Mutating a nanobody against an EthD domain-containing protein

The target is an EthD domain-containing protein: MAQVLIVYPSGPSFDLDYYLKKHMPLVSETWTSHGLLSWDVLTFQADAPYQVQATLYWESLEAFEKAAGQEGTAKIFADIPNYTTAQAVILKGKVVGKKSD

The starting nanobody, numbered sequentially along its chain, is: EVQLVESGGGLVQAGGSLRLSCAASGFTFSSYNMDWYRQAPGKQRVVVASISSSGGITYSNSVKGRFTISRDNAKNTVYLQMNSLKPEDTAVYYCAAFSIDSIPSGNFLYWGQGTQVTVSS

Structure prediction before any mutation:
Amino acid sequence: MAQVLIVYPSGPSFDLDYYLKKHMPLVSETWTSHGLLSWDVLTFQADAPYQVQATLYWESLEAFEKAAGQEGTAKIFADIPNYTTAQAVILKGKVVGKKSD
Amino acid sequence: EVQLVESGGGLVQAGGSLRLSCAASGFTFSSYNMDWYRQAPGKQRVVVASISSSGGITYSNSVKGRFTISRDNAKNTVYLQMNSLKPEDTAVYYCAAFSIDSIPSGNFLYWGQGTQVTVSS
Repeated sequence: MAQVLIVYPSGPSFDLDYYLKKHMPLVSETWTSHGLLSWDVLTFQADAPYQVQATLYWESLEAFEKAAGQEGTAKIFADIPNYTTAQAVILKGKVVGKKSD
Repeated sequence: EVQLVESGGGLVQAGGSLRLSCAASGFTFSSYNMDWYRQAPGKQRVVVASISSSGGITYSNSVKGRFTISRDNAKNTVYLQMNSLKPEDTAVYYCAAFSIDSIPSGNFLYWGQGTQVTVSS
């Protein structure tokens, strides 16, 4: 199990409604068959260095890397200007602990 | 500090050719995948050609056989040779750089400002 964090710095405008209603459904449509399990999106308190984070839950980092290298991923990148000019940071991680229900 | 600067756009008659260049600075160019996108008026931005950091190349069906992407890591430049141009190729062309690795001081995706290509019939 892996997590990929897409974190948008504060400053530039960010259309959160478009992101949730258009962009993230496009992400699901594109990557669910390629090992994307789920996602959530959070916002941060005012004056934080980052304004929005998407957490993508993947079967593995290898699955994410394979999916991200495919031609279909280009439409995800091409949609970004529709909601922000912020330059996202990507963080790839493995879950090394959790409390299961 | 990061810049992607496209050049080489212009007005050309159908059947003509143009060569676009994208000069990169402010990041480790050889580690990034490089794409050319285009956006026609009223349309979504779409990828037309990609070249990976390892040299793998992909084209959209609409440009296969007519466009050639290449990169020169010594010059931090990616190129798009566009032959047999059609009016449908009229768009703003954008250079993009992306990496899916966690780069401590870099961003996952950078965009250029775009260069206009206009193909008259």

All structures and outcomes here are computed predictions, and none has been tested by experiment.

Round 1 makes T58N/F98W/N107I, and predicted affinity goes up sharply. In the binder's CDR3 loop, Trp98 keeps the old phenylalanine's contact with target Phe77 and also reaches Ala68. Ile107 lies against target Gln87, as the asparagine does, while CDR2 position 58 lets go of target Glu71. Binder Gly106 gains a backbone-to-backbone hydrogen bond with target Ile90, in a strand. Added nonpolar surface may help, but this round cannot apportion credit. The variant becomes the template, the design on which further mutations are made.

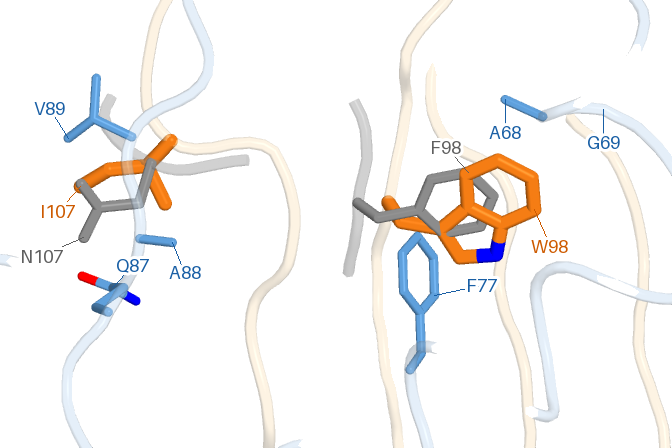
N107I and F98W near target Ala68, Phe77 and Gln87, with old side chains gray, new ones orange and target residues blue. These views use one predicted model apiece and draw its polar contacts as dashes; only those that persist from model to model count as bonds in the text.

Round 2 tries I103M/I107N/F108L, which appears to compromise predicted binding severely. In the template, Ile103 has no stable partner, Ile107 meets target Gln87, and Phe108 rests against target Phe77, Ala88 and Ile90. The variant cannot be placed reliably, so lost hydrophobic packing is only a plausible explanation. The template stands.

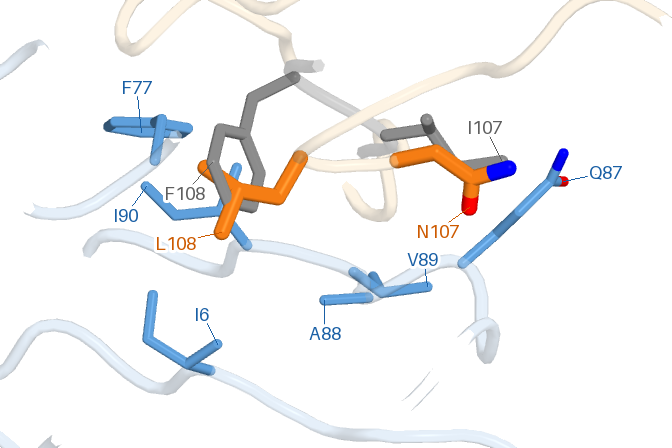
F108L and I107N near target Phe77, Gln87, Ala88 and Ile90.

With I100V in round 3, the binder is expected to hold the target more loosely. Ile100 touches target Phe64 and Ala68 on a helix and makes a backbone hydrogen bond to target Lys92. Valine, one carbon smaller, keeps no lasting contact, which suggests that reach matters here. Ile100 stays.

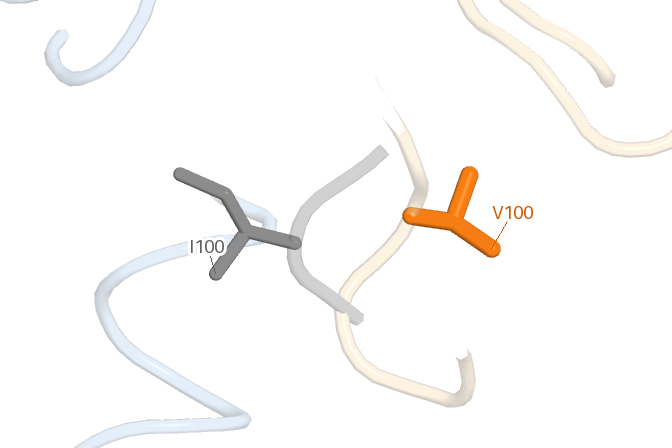
I100V, with the old binder laid onto the new pose and no target residue close enough to draw.

Once W98F/I100V is introduced in round 4, the modelled interaction weakens. Phe98 meets target Ala68 and Phe77 just as tryptophan does. Val100 this time touches target Glu65, Ala68 and Gly69, but again lacks the Phe64 contact and the Lys92 bond. Given round 3, valine is the likelier cause, and neither mutation is kept.

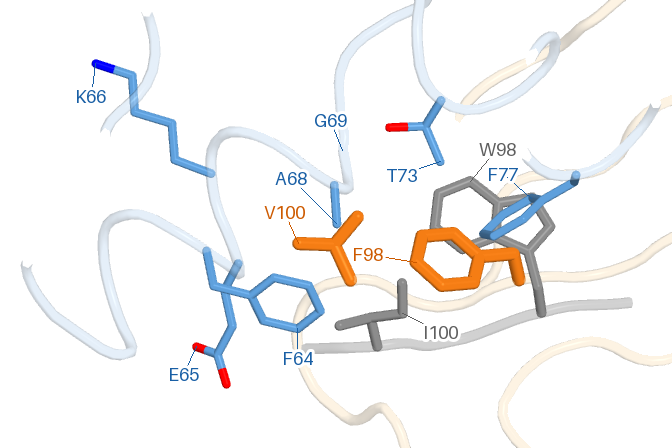
I100V and W98F near target Phe64, Glu65, Ala68 and Phe77.

If L109W is made, as in round 5, the binder is predicted to bind far worse. Leu109 sits against target Phe77, whereas tryptophan meets Ile80, Ala86 and Gln87 instead. The binder's framework residues Tyr37 and Val47 lose target Ala74, and its Tyr110 loses Gln87. The bulky ring seems to find new partners by displacing the binder, so leucine remains.

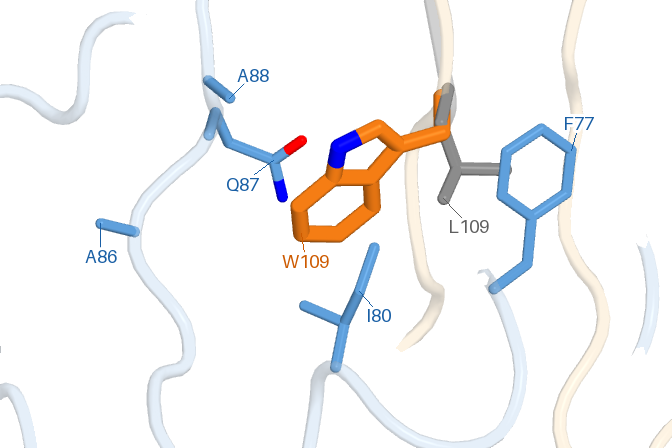
L109W near target Phe77, Ile80, Ala86 and Gln87.

Round 6 makes I103T, and predicted affinity goes up. Neither residue at this CDR3 position contacts the target consistently, so the contacts do not explain the gain. A small polar side chain may simply suit a spot away from the interface. Thr103 joins the template.

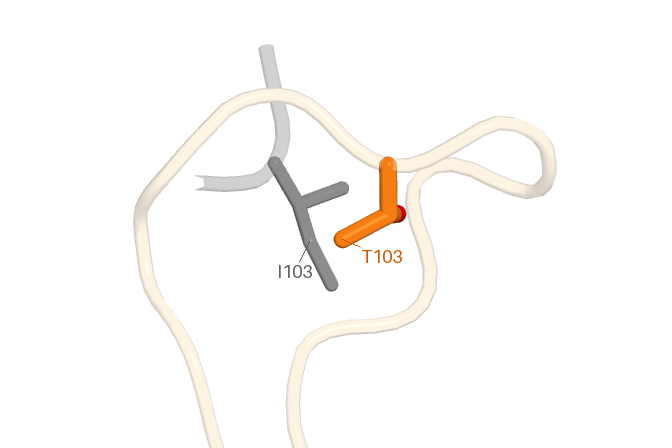
I103T, with the old binder laid onto the new pose and no target residue near enough to show.

In round 7, S105K/G106R appears to damage predicted binding badly. The template's Ser105 only grazes target Val89, while Gly106 bonds to the backbone of target Ile90. No dependable pose emerges for the variant, but two long, positive side chains could well obstruct this close approach of backbones. Both are discarded.

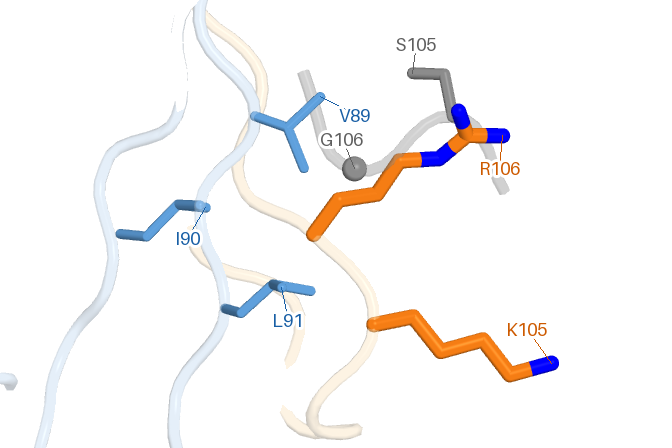
G106R and S105K laid onto the earlier design's pose, beside target Val89, Ile90 and Leu91.

Carrying I100L/S105P/F108T in round 8, the binder is expected to bind much more loosely. In the template, Ile100 and Phe108 each bridge a target helix and the strand residue Ile90. Leucine branches differently, proline restricts the backbone, and threonine gives up the aromatic ring. Any of these could be responsible, since the variant's placement is uncertain. The template is unchanged.

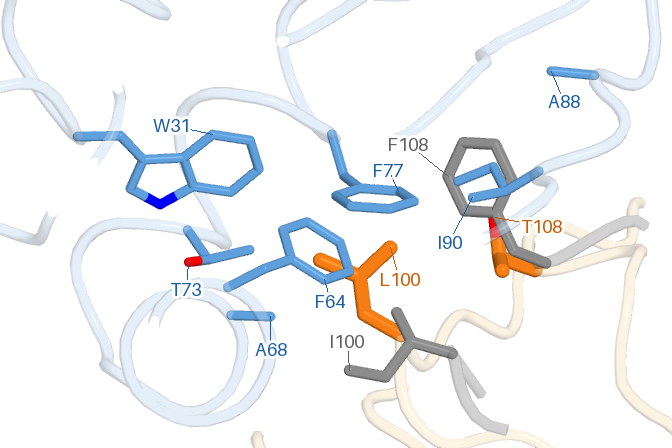
I100L and F108T near target Phe64, Ala68, Phe77 and Ile90.

Once Y110E is introduced in round 9, the computed interaction weakens greatly. Glutamate keeps tyrosine's packing against target Gln87 and adds a hydrogen bond to it, and binder Phe108 gains a backbone bond with target Ala88. These contacts do not explain the loss. Perhaps stripping water from a charged group costs more than the bonds repay. Tyr110 is retained.

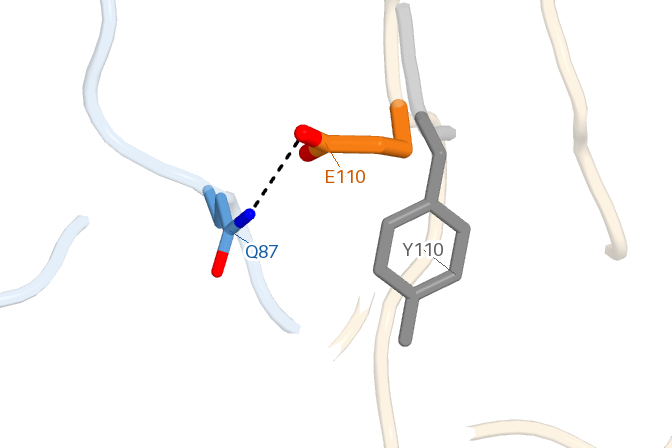
Y110E beside target Gln87.

If L109A is made, as in round 10, the binder is predicted to bind much worse. Leucine's contact with target Phe77 gives way to a complex with no reliable arrangement. Since both tryptophan and alanine fare poorly, the position appears to need a nonpolar side chain of intermediate size. Leu109 stays.

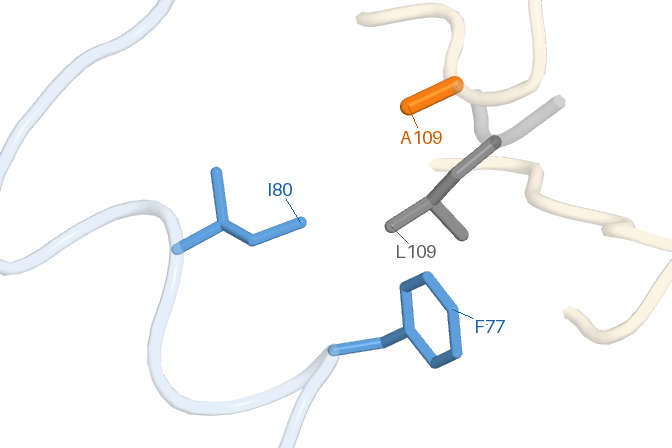
L109A near target Phe77 and Ile80.

Round 11 makes S99N/D101W, and predicted affinity rises. Binder position 99 has no settled contact before or after. Asp101 forms a salt bridge with target Lys92; Trp101 instead lies against target Glu65 and Gly69, hydrogen-bonds to the Glu65 backbone, and makes a backbone bond to Lys92. Binder Phe108 gains target Val89, while Ile100 loses target Phe64. A broad ring plausibly suits the helix surface left open by glycine, although neither mutation is tested alone. Both enter the template.

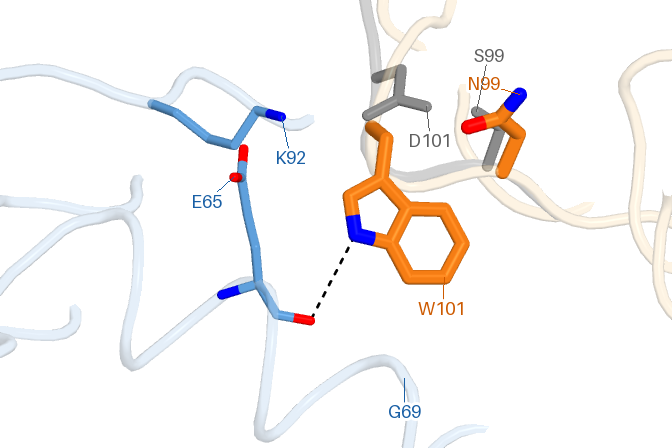
D101W and S99N with target Glu65, Gly69 and Lys92.

In round 12, F108M appears to compromise modelled binding heavily. Methionine keeps target Ile6, Phe77 and Ile90 but misses Ala88 and Val89. Binder Arg45 also loses target Ala78, and Trp101 loses its bond to target Glu65. A flexible chain probably fills this hydrophobic patch less well than a flat, rigid ring, so Phe108 remains.

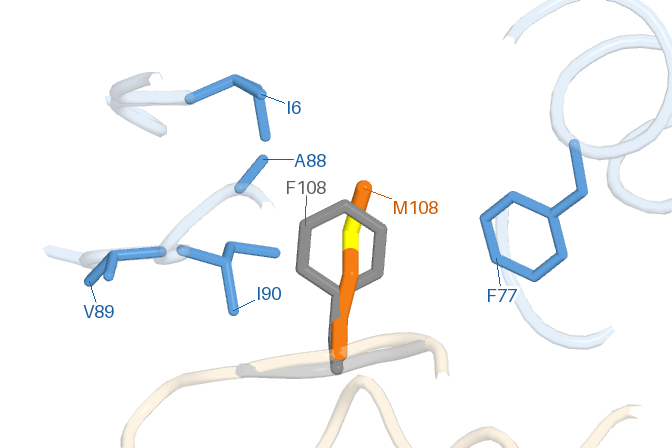
F108M among target Ile6, Phe77, Ala88, Val89 and Ile90.

With G106A in round 13, the binder is expected to hold the target less tightly. The backbone bond to target Ile90 survives, so the contacts offer no explanation. Glycine may permit a loop shape or a closeness that even a methyl group disfavors, and it is kept.

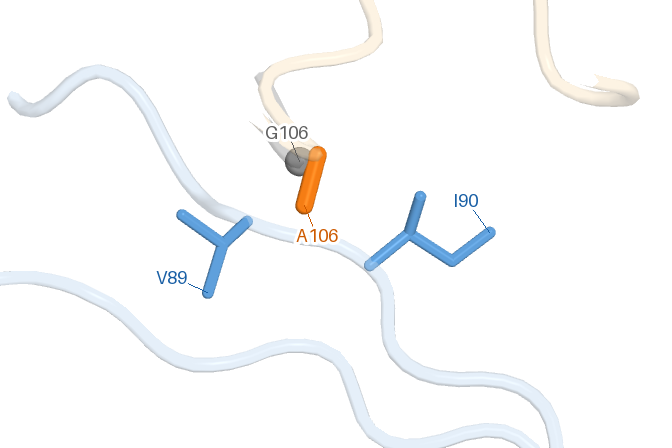
G106A beside target Val89 and Ile90.

Once I107N is introduced in round 14, the predicted interaction weakens sharply. Both residues touch target Gln87, though binder Trp111 loses target Pro81. This isolated reversal suggests that N107I contributes to the gain in round 1, perhaps because beta-branched isoleucine favors an extended backbone beside the target strand. Ile107 stays.

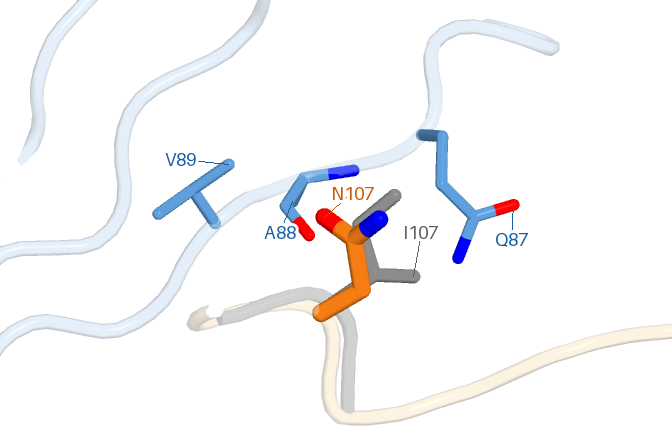
I107N near target Gln87, Ala88 and Val89.

If W98Y/L109Q is made, as in round 15, the binder is predicted to bind far worse. Both template residues press against target Phe77, and the variant finds no trustworthy pose. More polar groups probably suit that ring poorly, but their effects cannot be separated. Neither is carried forward.

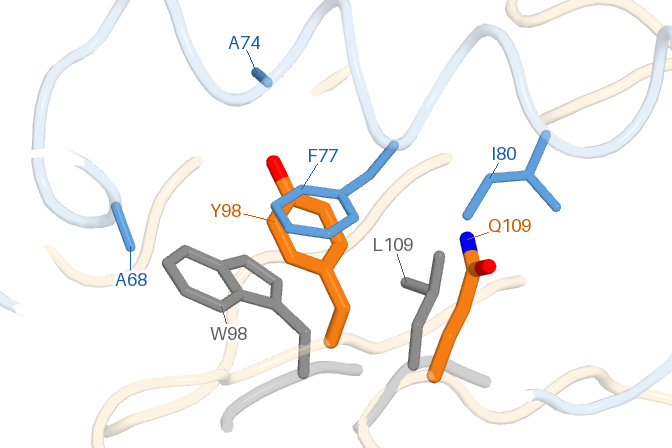
L109Q and W98Y near target Ala68, Ala74, Phe77 and Ile80.

Round 16 makes G106L/F108M/L109V, and predicted affinity drops steeply. These positions normally engage target Phe77 and the strand around Ile90, but the variant's contacts cannot be assigned. The result agrees with the earlier losses at each position, and the template stands.

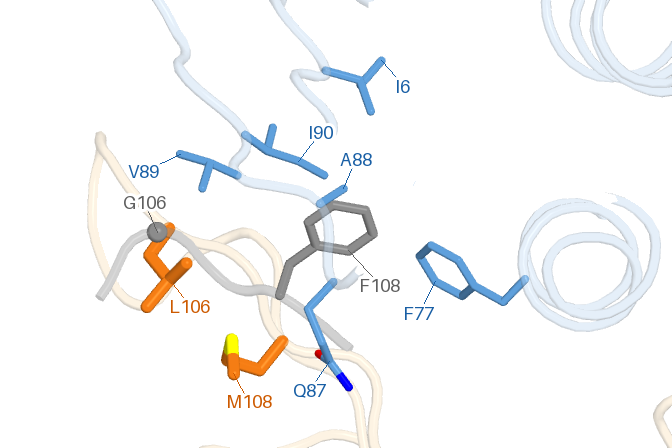
F108M and G106L near target Ile6, Phe77, Val89 and Ile90.

The best design is the template from round 11, carrying T58N/F98W/S99N/D101W/I103T/N107I. Its interface is modelled with confidence, and it is predicted to bind far better than the starting nanobody.

Its sequence is: EVQLVESGGGLVQAGGSLRLSCAASGFTFSSYNMDWYRQAPGKQRVVVASISSSGGINYSNSVKGRFTISRDNAKNTVYLQMNSLKPEDTAVYYCAAWNIWSTPSGIFLYWGQGTQVTVSS

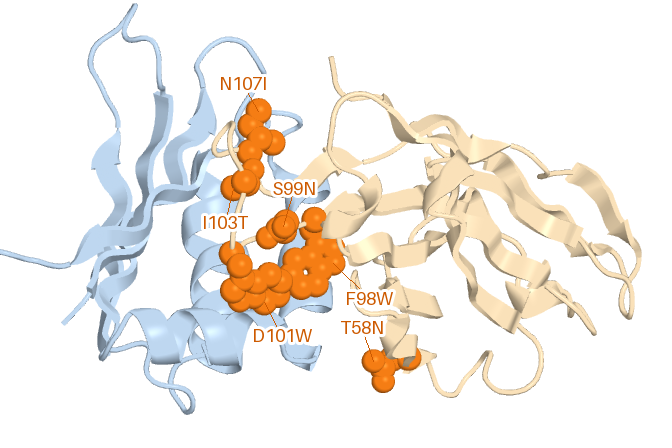
The final complex, with the target pale blue, the binder pale orange and side chains that differ from the start as orange spheres.

For this target, the predictions favor a largely hydrophobic CDR3 spanning the helices and the neighboring strand. Binder Trp98, an aromatic Phe108 and a medium-sized Leu109 gather around target Phe77. Isoleucine at 100 and tryptophan at 101, the latter introduced alongside Asn99, cover the helix around target Ala68 and make backbone bonds to Lys92. Glycine at 106 pairs with the backbone of target Ile90, while Ile107 and Tyr110 meet target Gln87. Framework residues Tyr37, Gln44, Arg45, Val47 and Trp111 add contacts between target Ala74 and Asn82, and threonine is preferred to isoleucine at binder position 103.

The predictions disfavor shortening binder residue 100, adding a side chain at 106, removing the ring at 108, resizing 109, and placing asparagine at 107 or glutamate at 110. They appear to reward side chains that fit this surface more than hydrogen bonds added on their own.